# Side-chain variation in a minibinder against a hemerythrin family protein

The target is a hemerythrin family protein from Desulfuromonadia, and the sequence used here may represent one domain of it. The binding site is largely helical, with nonpolar side chains bordered by charged ones, and it is engaged by a 65-residue minibinder with two helices. All structures and the direction of every change in binding come from computation, and none has been checked by experiment.

Target sequence: MWTDDLTVGIWEIDTQHRALFAQLEKLLDACMVGRELEEVMEMIVFLDGYVDTHFEAEERLQREGGYPEYEKHRAEHLIFRTNLERLKAELVESGATRDLVLRVNQVLIDWLKTHIRNVDAAMSEFLLKKSGQLADMRQ

Starting binder sequence: QLEHLTFNDAIALLILNFADLIREGAEVVVRRDGPDSPESKEQVKRAVRVIKKAIKVAGRILKSQ

A model of the two together, with the target as the first chain:
Amino acid sequence: MWTDDLTVGIWEIDTQHRALFAQLEKLLDACMVGRELEEVMEMIVFLDGYVDTHFEAEERLQREGGYPEYEKHRAEHLIFRTNLERLKAELVESGATRDLVLRVNQVLIDWLKTHIRNVDAAMSEFLLKKSGQLADMRQ
Amino acid sequence: QLEHLTFNDAIALLILNFADLIREGAEVVVRRDGPDSPESKEQVKRAVRVIKKAIKVAGRILKSQ
């Protein structure tokens, strides 16, 4: 049961990453037909819902798995949520200006690249090693 | 350092960065599961498809300025 819960948590994170990437491809398809401005706005809306679900799942898995850098990772999530809320407010006030698009690129997308590459990979390796340790104990 | 970029430059950068994020995601899965797993193959296939689309869209946007 504990091992099953860890496996479900990893698949939940993978499913959320696949949903993010599918959404980005969908937005890119819309850009193929000249709707790039509207898709930038839809990206911000999508990320708002995505981070609530995704960060909660990561934090739960890290806490339950005893990930040593959980508090640092949680703090990084809080900073990203703050930046996303500021971008949403700017979008409502001023629309999709050049400066907003550059900030989305730098603050949201570059952050997500680094986050997925470094933190999610390290967390997955830690939890997979912990899962293998538990399987060894059962033998 | 970015104040001389146009709106179309900013959009093109974002489009290319979408593709790069998907490429990063594929690399994470390949590192975890190995290149021959079904999930790795799916994510690499998506990354290649998206990179091709992104280059085409970015090129269109940059030429339209």

Binder helix 1 runs from target L37 and R98, past N105 and K113, to D14. Helix 2 lies along the target's F21, E25, L28 and M32. Each mutant is compared with the reference, the best design up to that point, which is initially the starting binder.

## Helix 2 and the start of helix 1

R49M+I61V is predicted to stabilize the complex. On helix 2, M49 gives up the arginine's salt bridge to target E25 and finds no lasting partner, while V61 touches target C31 where the isoleucine touched E36. On helix 1, L14 gains target L27 and M43, although other nonpolar contacts are lost. The benefit may come from this repacking, but it cannot be assigned to either mutation. The mutant becomes the reference.

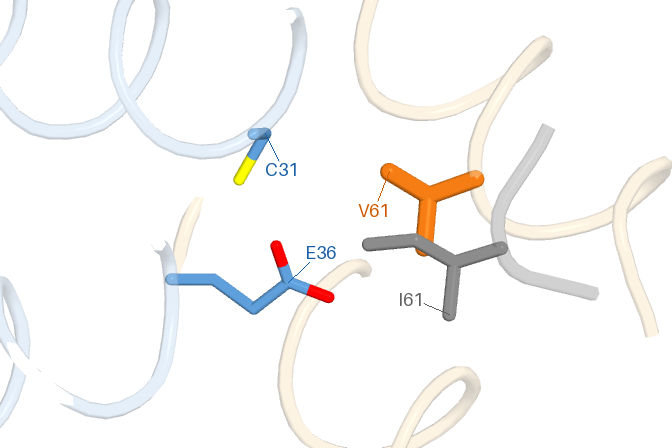
Binder I61V beside target C31 and E36, with the old side chain in gray, the new one in orange and target residues in blue. In every panel, a dashed line is a polar contact in that particular model; some don't hold up in repeat predictions, and the text doesn't count them.

F7K+R46Y is predicted to be harmless, without any gain. Binder F7, early in helix 1, rests against target E36, L37, T97 and R98; lysine retains L37 and forms a salt bridge with E36. On helix 2, Y46 stays against target F21 but cannot keep the arginine's salt bridge to E25. These gains and losses may cancel, and the reference is unchanged.

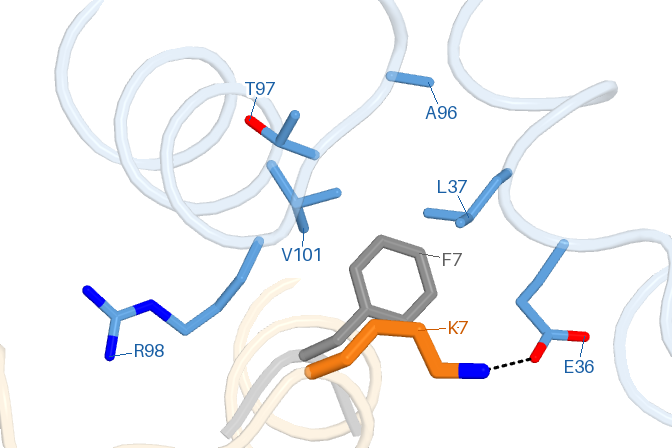
Binder F7K with target E36, L37, T97 and R98.

The F7Y+N17Y mutant is predicted to bind far worse and is set aside. In the reference, binder N17 in mid-helix 1 hydrogen-bonds to target N105, D110 and K113. In the mutant the binder shifts, placing Y17 against target F80, L84, W111 and L112. Binder Y7 hydrogen-bonds to the backbone of target L37, and the binder's N-terminal loop loses its backbone bonds to target R98. A bulky ring probably cannot replace the compact amide, although position 7 may share responsibility.

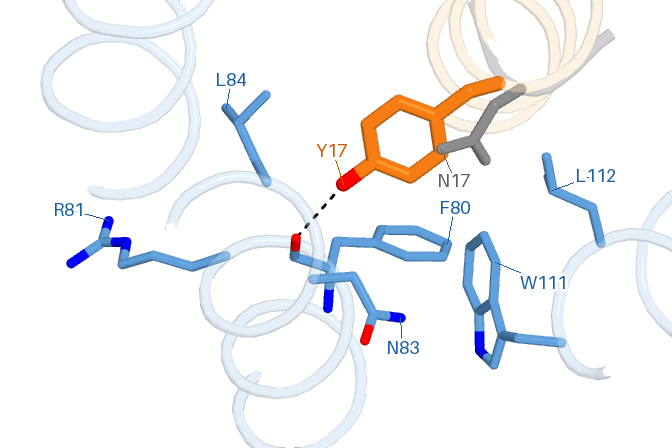
Binder N17Y near target F80, L84, W111 and L112, with the old binder laid onto the new pose.

I11W+K53I is predicted to destabilize the complex. On helix 1, I11 touches target E36 and V101, whereas tryptophan leaves V101 and spreads across L27, C31, E36, E39 and V40. On helix 2, I53 keeps target L28 but loses the lysine's salt bridge to D29. Binder I15 also parts from target L28. Crowding by the indole or loss of the charge pair could explain the result, and neither mutation is kept.

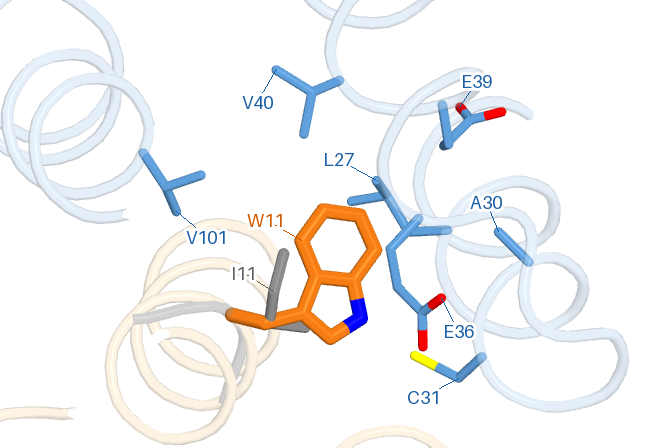
Binder I11W among target L27, C31, E36, E39, V40 and V101.

## The central face and its charged border

R46D+V50L is predicted to be helpful, and both helix 2 mutations enter the reference. Binder V50 contacts target L24 and E25, and the longer leucine also reaches F21. Binder D46 remains against F21 but lacks the arginine's salt bridge to target E25. Fuller burial of the aromatic ring plausibly outweighs that loss, though this mutant does not separate the two effects.

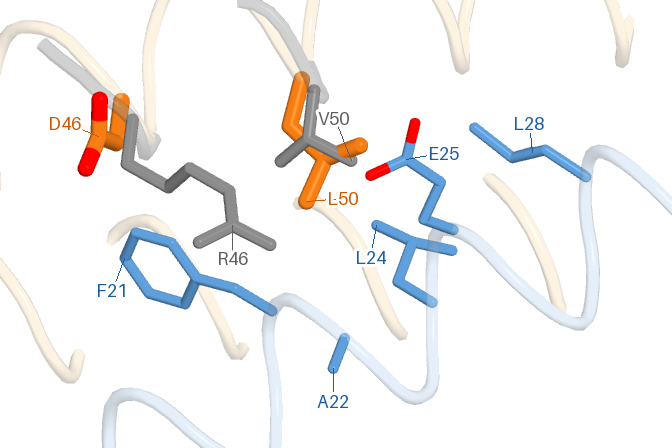
Binder V50L and R46D facing target F21, L24, E25 and L28.

F18E+L21V is predicted to be severely harmful and is not retained. In the reference, these helix 1 residues cover a largely nonpolar surface: F18 meets target L20, Q23, L24, M43 and I109, and binder L21 meets target L20, I109, L112 and K113. The mutant cannot be placed reliably on the target, so its contacts are unknown. Burying a carboxylate while shortening its hydrophobic neighbour would be expected to be costly.

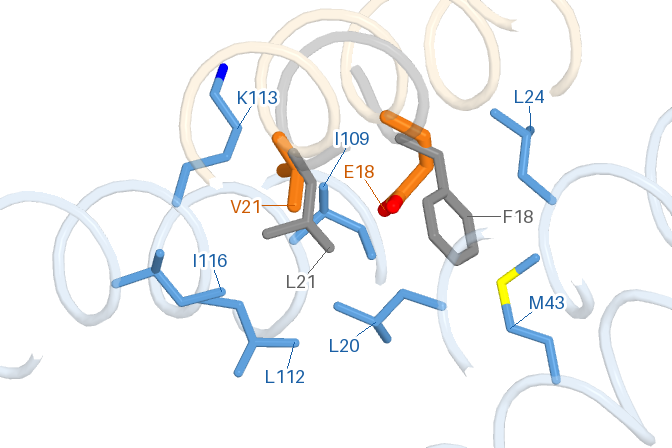
Binder F18E and L21V laid onto the earlier design's pose, with target L20, L24, M43, I109, L112 and K113.

With R31K+Q43F, predicted binding is about the same, so the reference stands. Both original residues only graze the target. K31, late in helix 1, forms a salt bridge with target E125, and F43 on helix 2 lies against target R18 and F21. Meanwhile, target R18 switches its salt bridge from binder E39 to D46. The new contacts may be too exposed to contribute much.

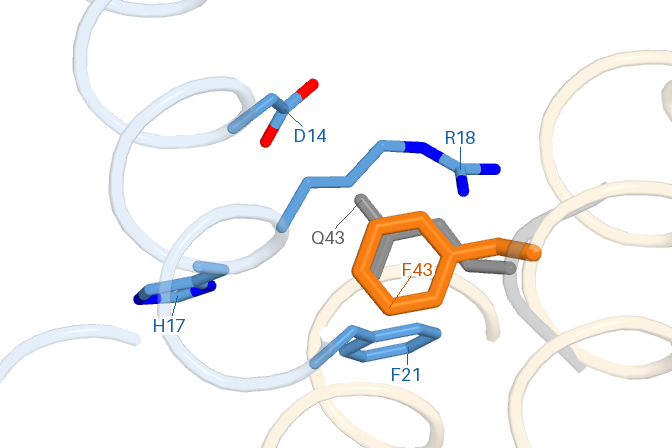
Binder Q43F near target D14, H17, R18 and F21.

The E3R+L50V mutant is predicted to bind worse and is dropped. Binder loop position 3 hydrogen-bonds to target R98 through its backbone with either side chain, although binder L2 loses a similar bond. Valine at binder position 50 keeps target L24 and E25 but falls short of F21. This fits a role for leucine's reach, but the charge reversal near R98 may also matter.

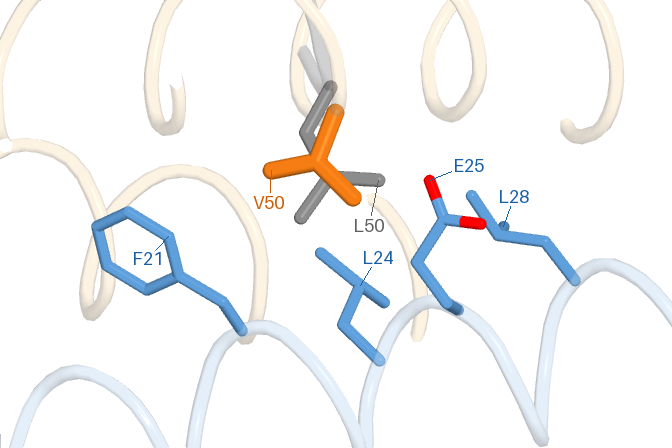
Binder L50V with target F21, L24, E25 and L28.

E24Q+L50I is predicted to be neutral and is not carried forward. On helix 1, Q24 rests against target K113 in place of the glutamate's salt bridge to R117. Binder I50 preserves the leucine's contacts with target F21, L24 and E25. The simplest reading is that this salt bridge is dispensable and that either isomer is long enough at position 50.

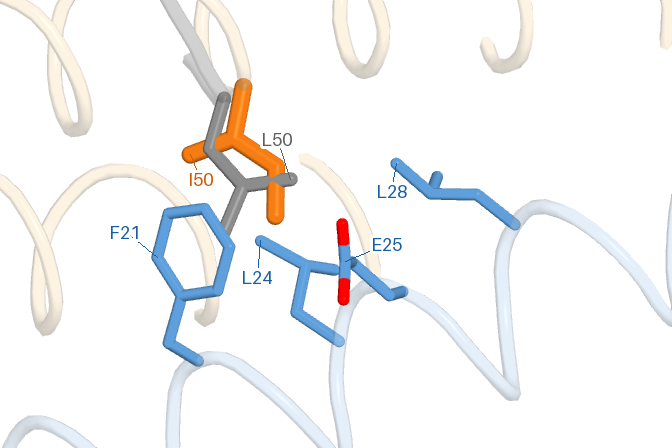
Binder L50I with target F21, L24, E25 and L28.

## The surface around target H17, L20 and F21

G25I is predicted to stabilize the complex and joins the reference. Glycine at this helix 1 position makes only marginal contact with target H17 and I116. Isoleucine sits against both and adds target L20 and F21, while binder L21 relinquishes L20. Because the mutation is made alone, the gain belongs to it, and it probably arises from filling a gap with nonpolar surface.

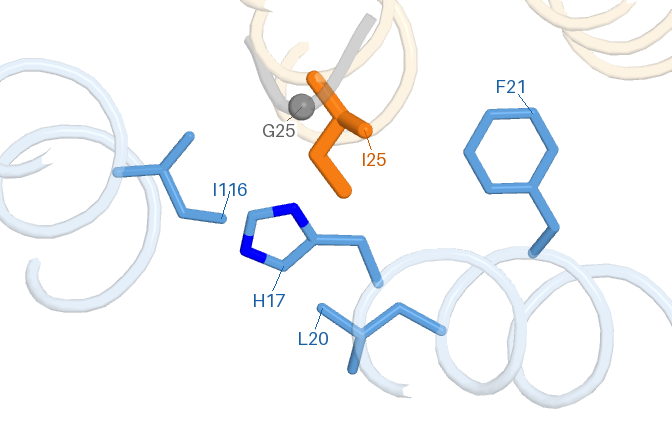
Binder G25I among target H17, L20, F21 and I116.

L21W+I25A is predicted to be harmful, leaving the reference in place. Binder W21 keeps target L112 but trades I109 and K113 for L20, L47 and Y50. Binder A25 retains only target H17, now with a backbone hydrogen bond. Elsewhere, binder F18 loses target I109 and binder L50 loses target L24. Bulk at position 21 apparently fails to make up for its removal a turn away, and may itself disturb the fit.

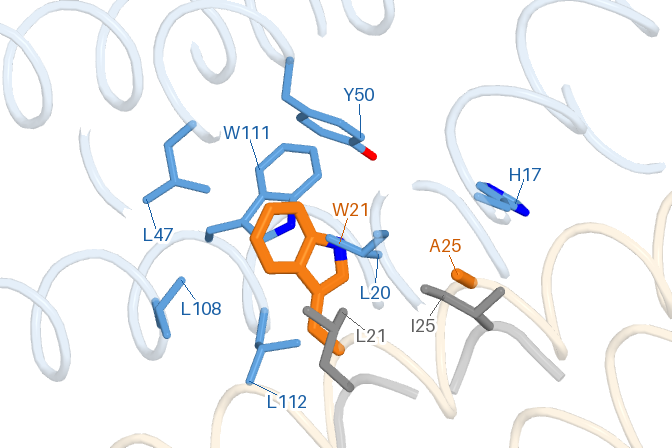
Binder L21W and I25A with target H17, L20, L47, Y50 and L112.

R32K+L50A is predicted to destabilize the complex greatly and is discarded. In the reference, R32 near the end of helix 1 pairs with target D14, and binder L50 covers target F21, L24 and E25. No dependable bound arrangement emerges for the mutant. Since lysine preserves the charge while alanine removes most of a hydrophobic side chain, L50A is the likelier cause, though it is not tested alone.

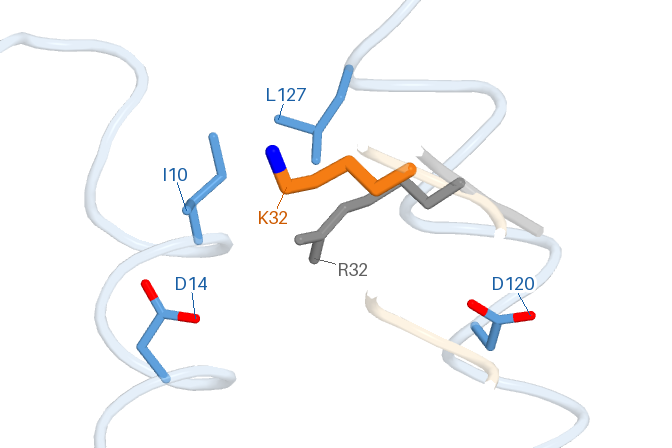
Binder R32K near target I10, D14, D120 and L127.

The single mutant A47I is predicted to bind worse, so alanine stays. Both residues touch target F21 from helix 2. With isoleucine, binder Q43 gains contact with that ring, binder D46 loses it, and binder I25 separates from target L20. The branched side chain seems to crowd a space that alanine already fills adequately.

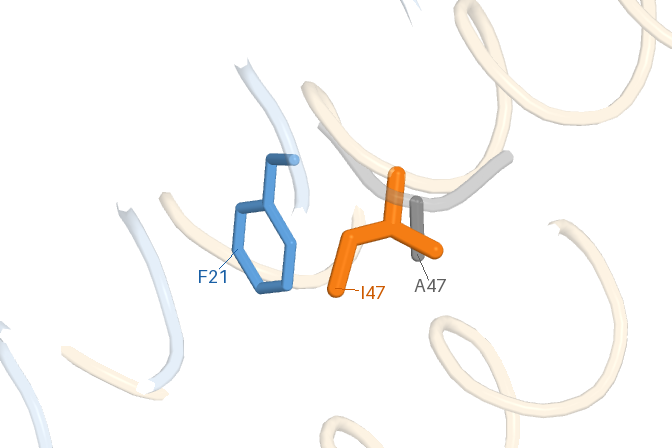
Binder A47I beside target F21.

I25G+L50V, which restores two starting residues, is predicted to be very harmful and is not adopted. Binder G25 loses target L20 and F21 and scarcely reaches H17 and I116, while binder V50 also withdraws from F21. A new salt bridge between binder E27 and target R117 does not rescue the mutant. The penalty exceeds the earlier gain from G25I alone, suggesting that both positions contribute by enclosing F21.

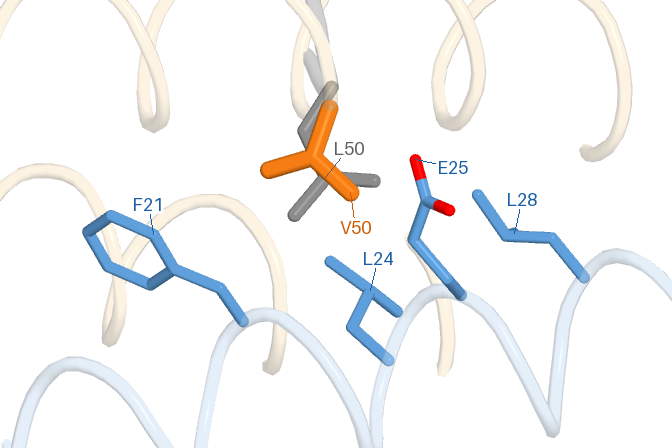
Binder L50V opposite target F21, L24, E25 and L28.

D46E is predicted to leave stability essentially unchanged. Either acid lies against target F21, and no other contact changes. The extra methylene appears to add nothing at this helix 2 position, and the reference keeps aspartate.

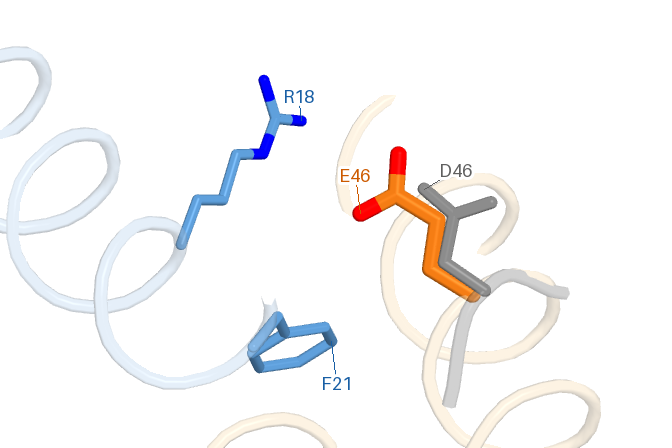
Binder D46E near target R18 and F21.

I22V is predicted to be harmless, though no improvement. On helix 1, valine keeps the isoleucine's contact with target F21 but loses L20, and binder L50 loses target L24. Binder F18 and I25 may cover L20 well enough to make the missing carbon unimportant. Isoleucine is retained.

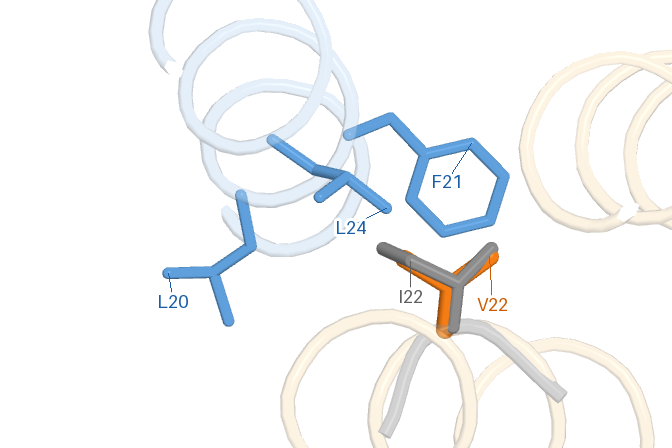
Binder I22V with target L20, F21 and L24.

## The interface as a whole

The best design of the series carries G25I+R46D+R49M+V50L+I61V. It is predicted to bind far better than the starting binder, and its interface is modelled with confidence.

Final binder sequence: QLEHLTFNDAIALLILNFADLIREIAEVVVRRDGPDSPESKEQVKDAVMLIKKAIKVAGRVLKSQ

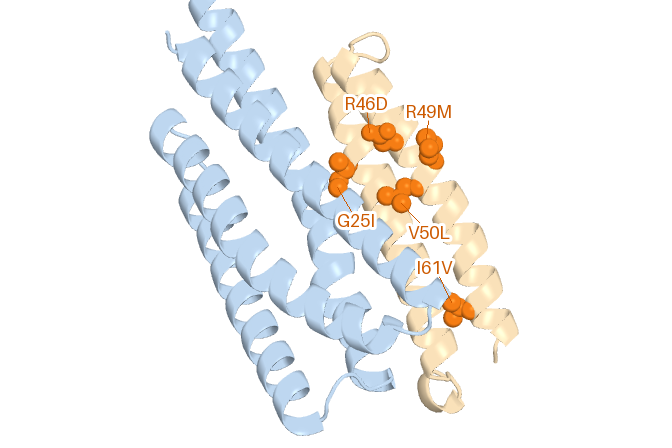
The whole final complex, with the target in pale blue, the binder in pale orange and side chains that differ from the start as orange spheres.

The predictions favor a binder that surrounds target L20, F21 and L24 with well-fitted nonpolar side chains. The clearest preferences are isoleucine at binder position 25 and a small residue such as alanine at 47, each supported by a single mutation. Paired mutations point to leucine or isoleucine at 50, to keeping hydrophobic F18 and L21, and to a compact hydrogen-bonding N17 facing target N105, D110 and K113.

The border appears more permissive, since binder positions 24, 31, 46 and 49 accept substitutions within the mutants tested, even when salt bridges are lost. The predictions disfavor shortening positions 25 and 50 or enlarging 47. With less certainty about the individual mutations, they also disfavor a charge at 18 and large aromatic rings at 11, 17 and 21. Added bulk seems to help where it fills an existing nonpolar gap, and to be neutral or costly elsewhere.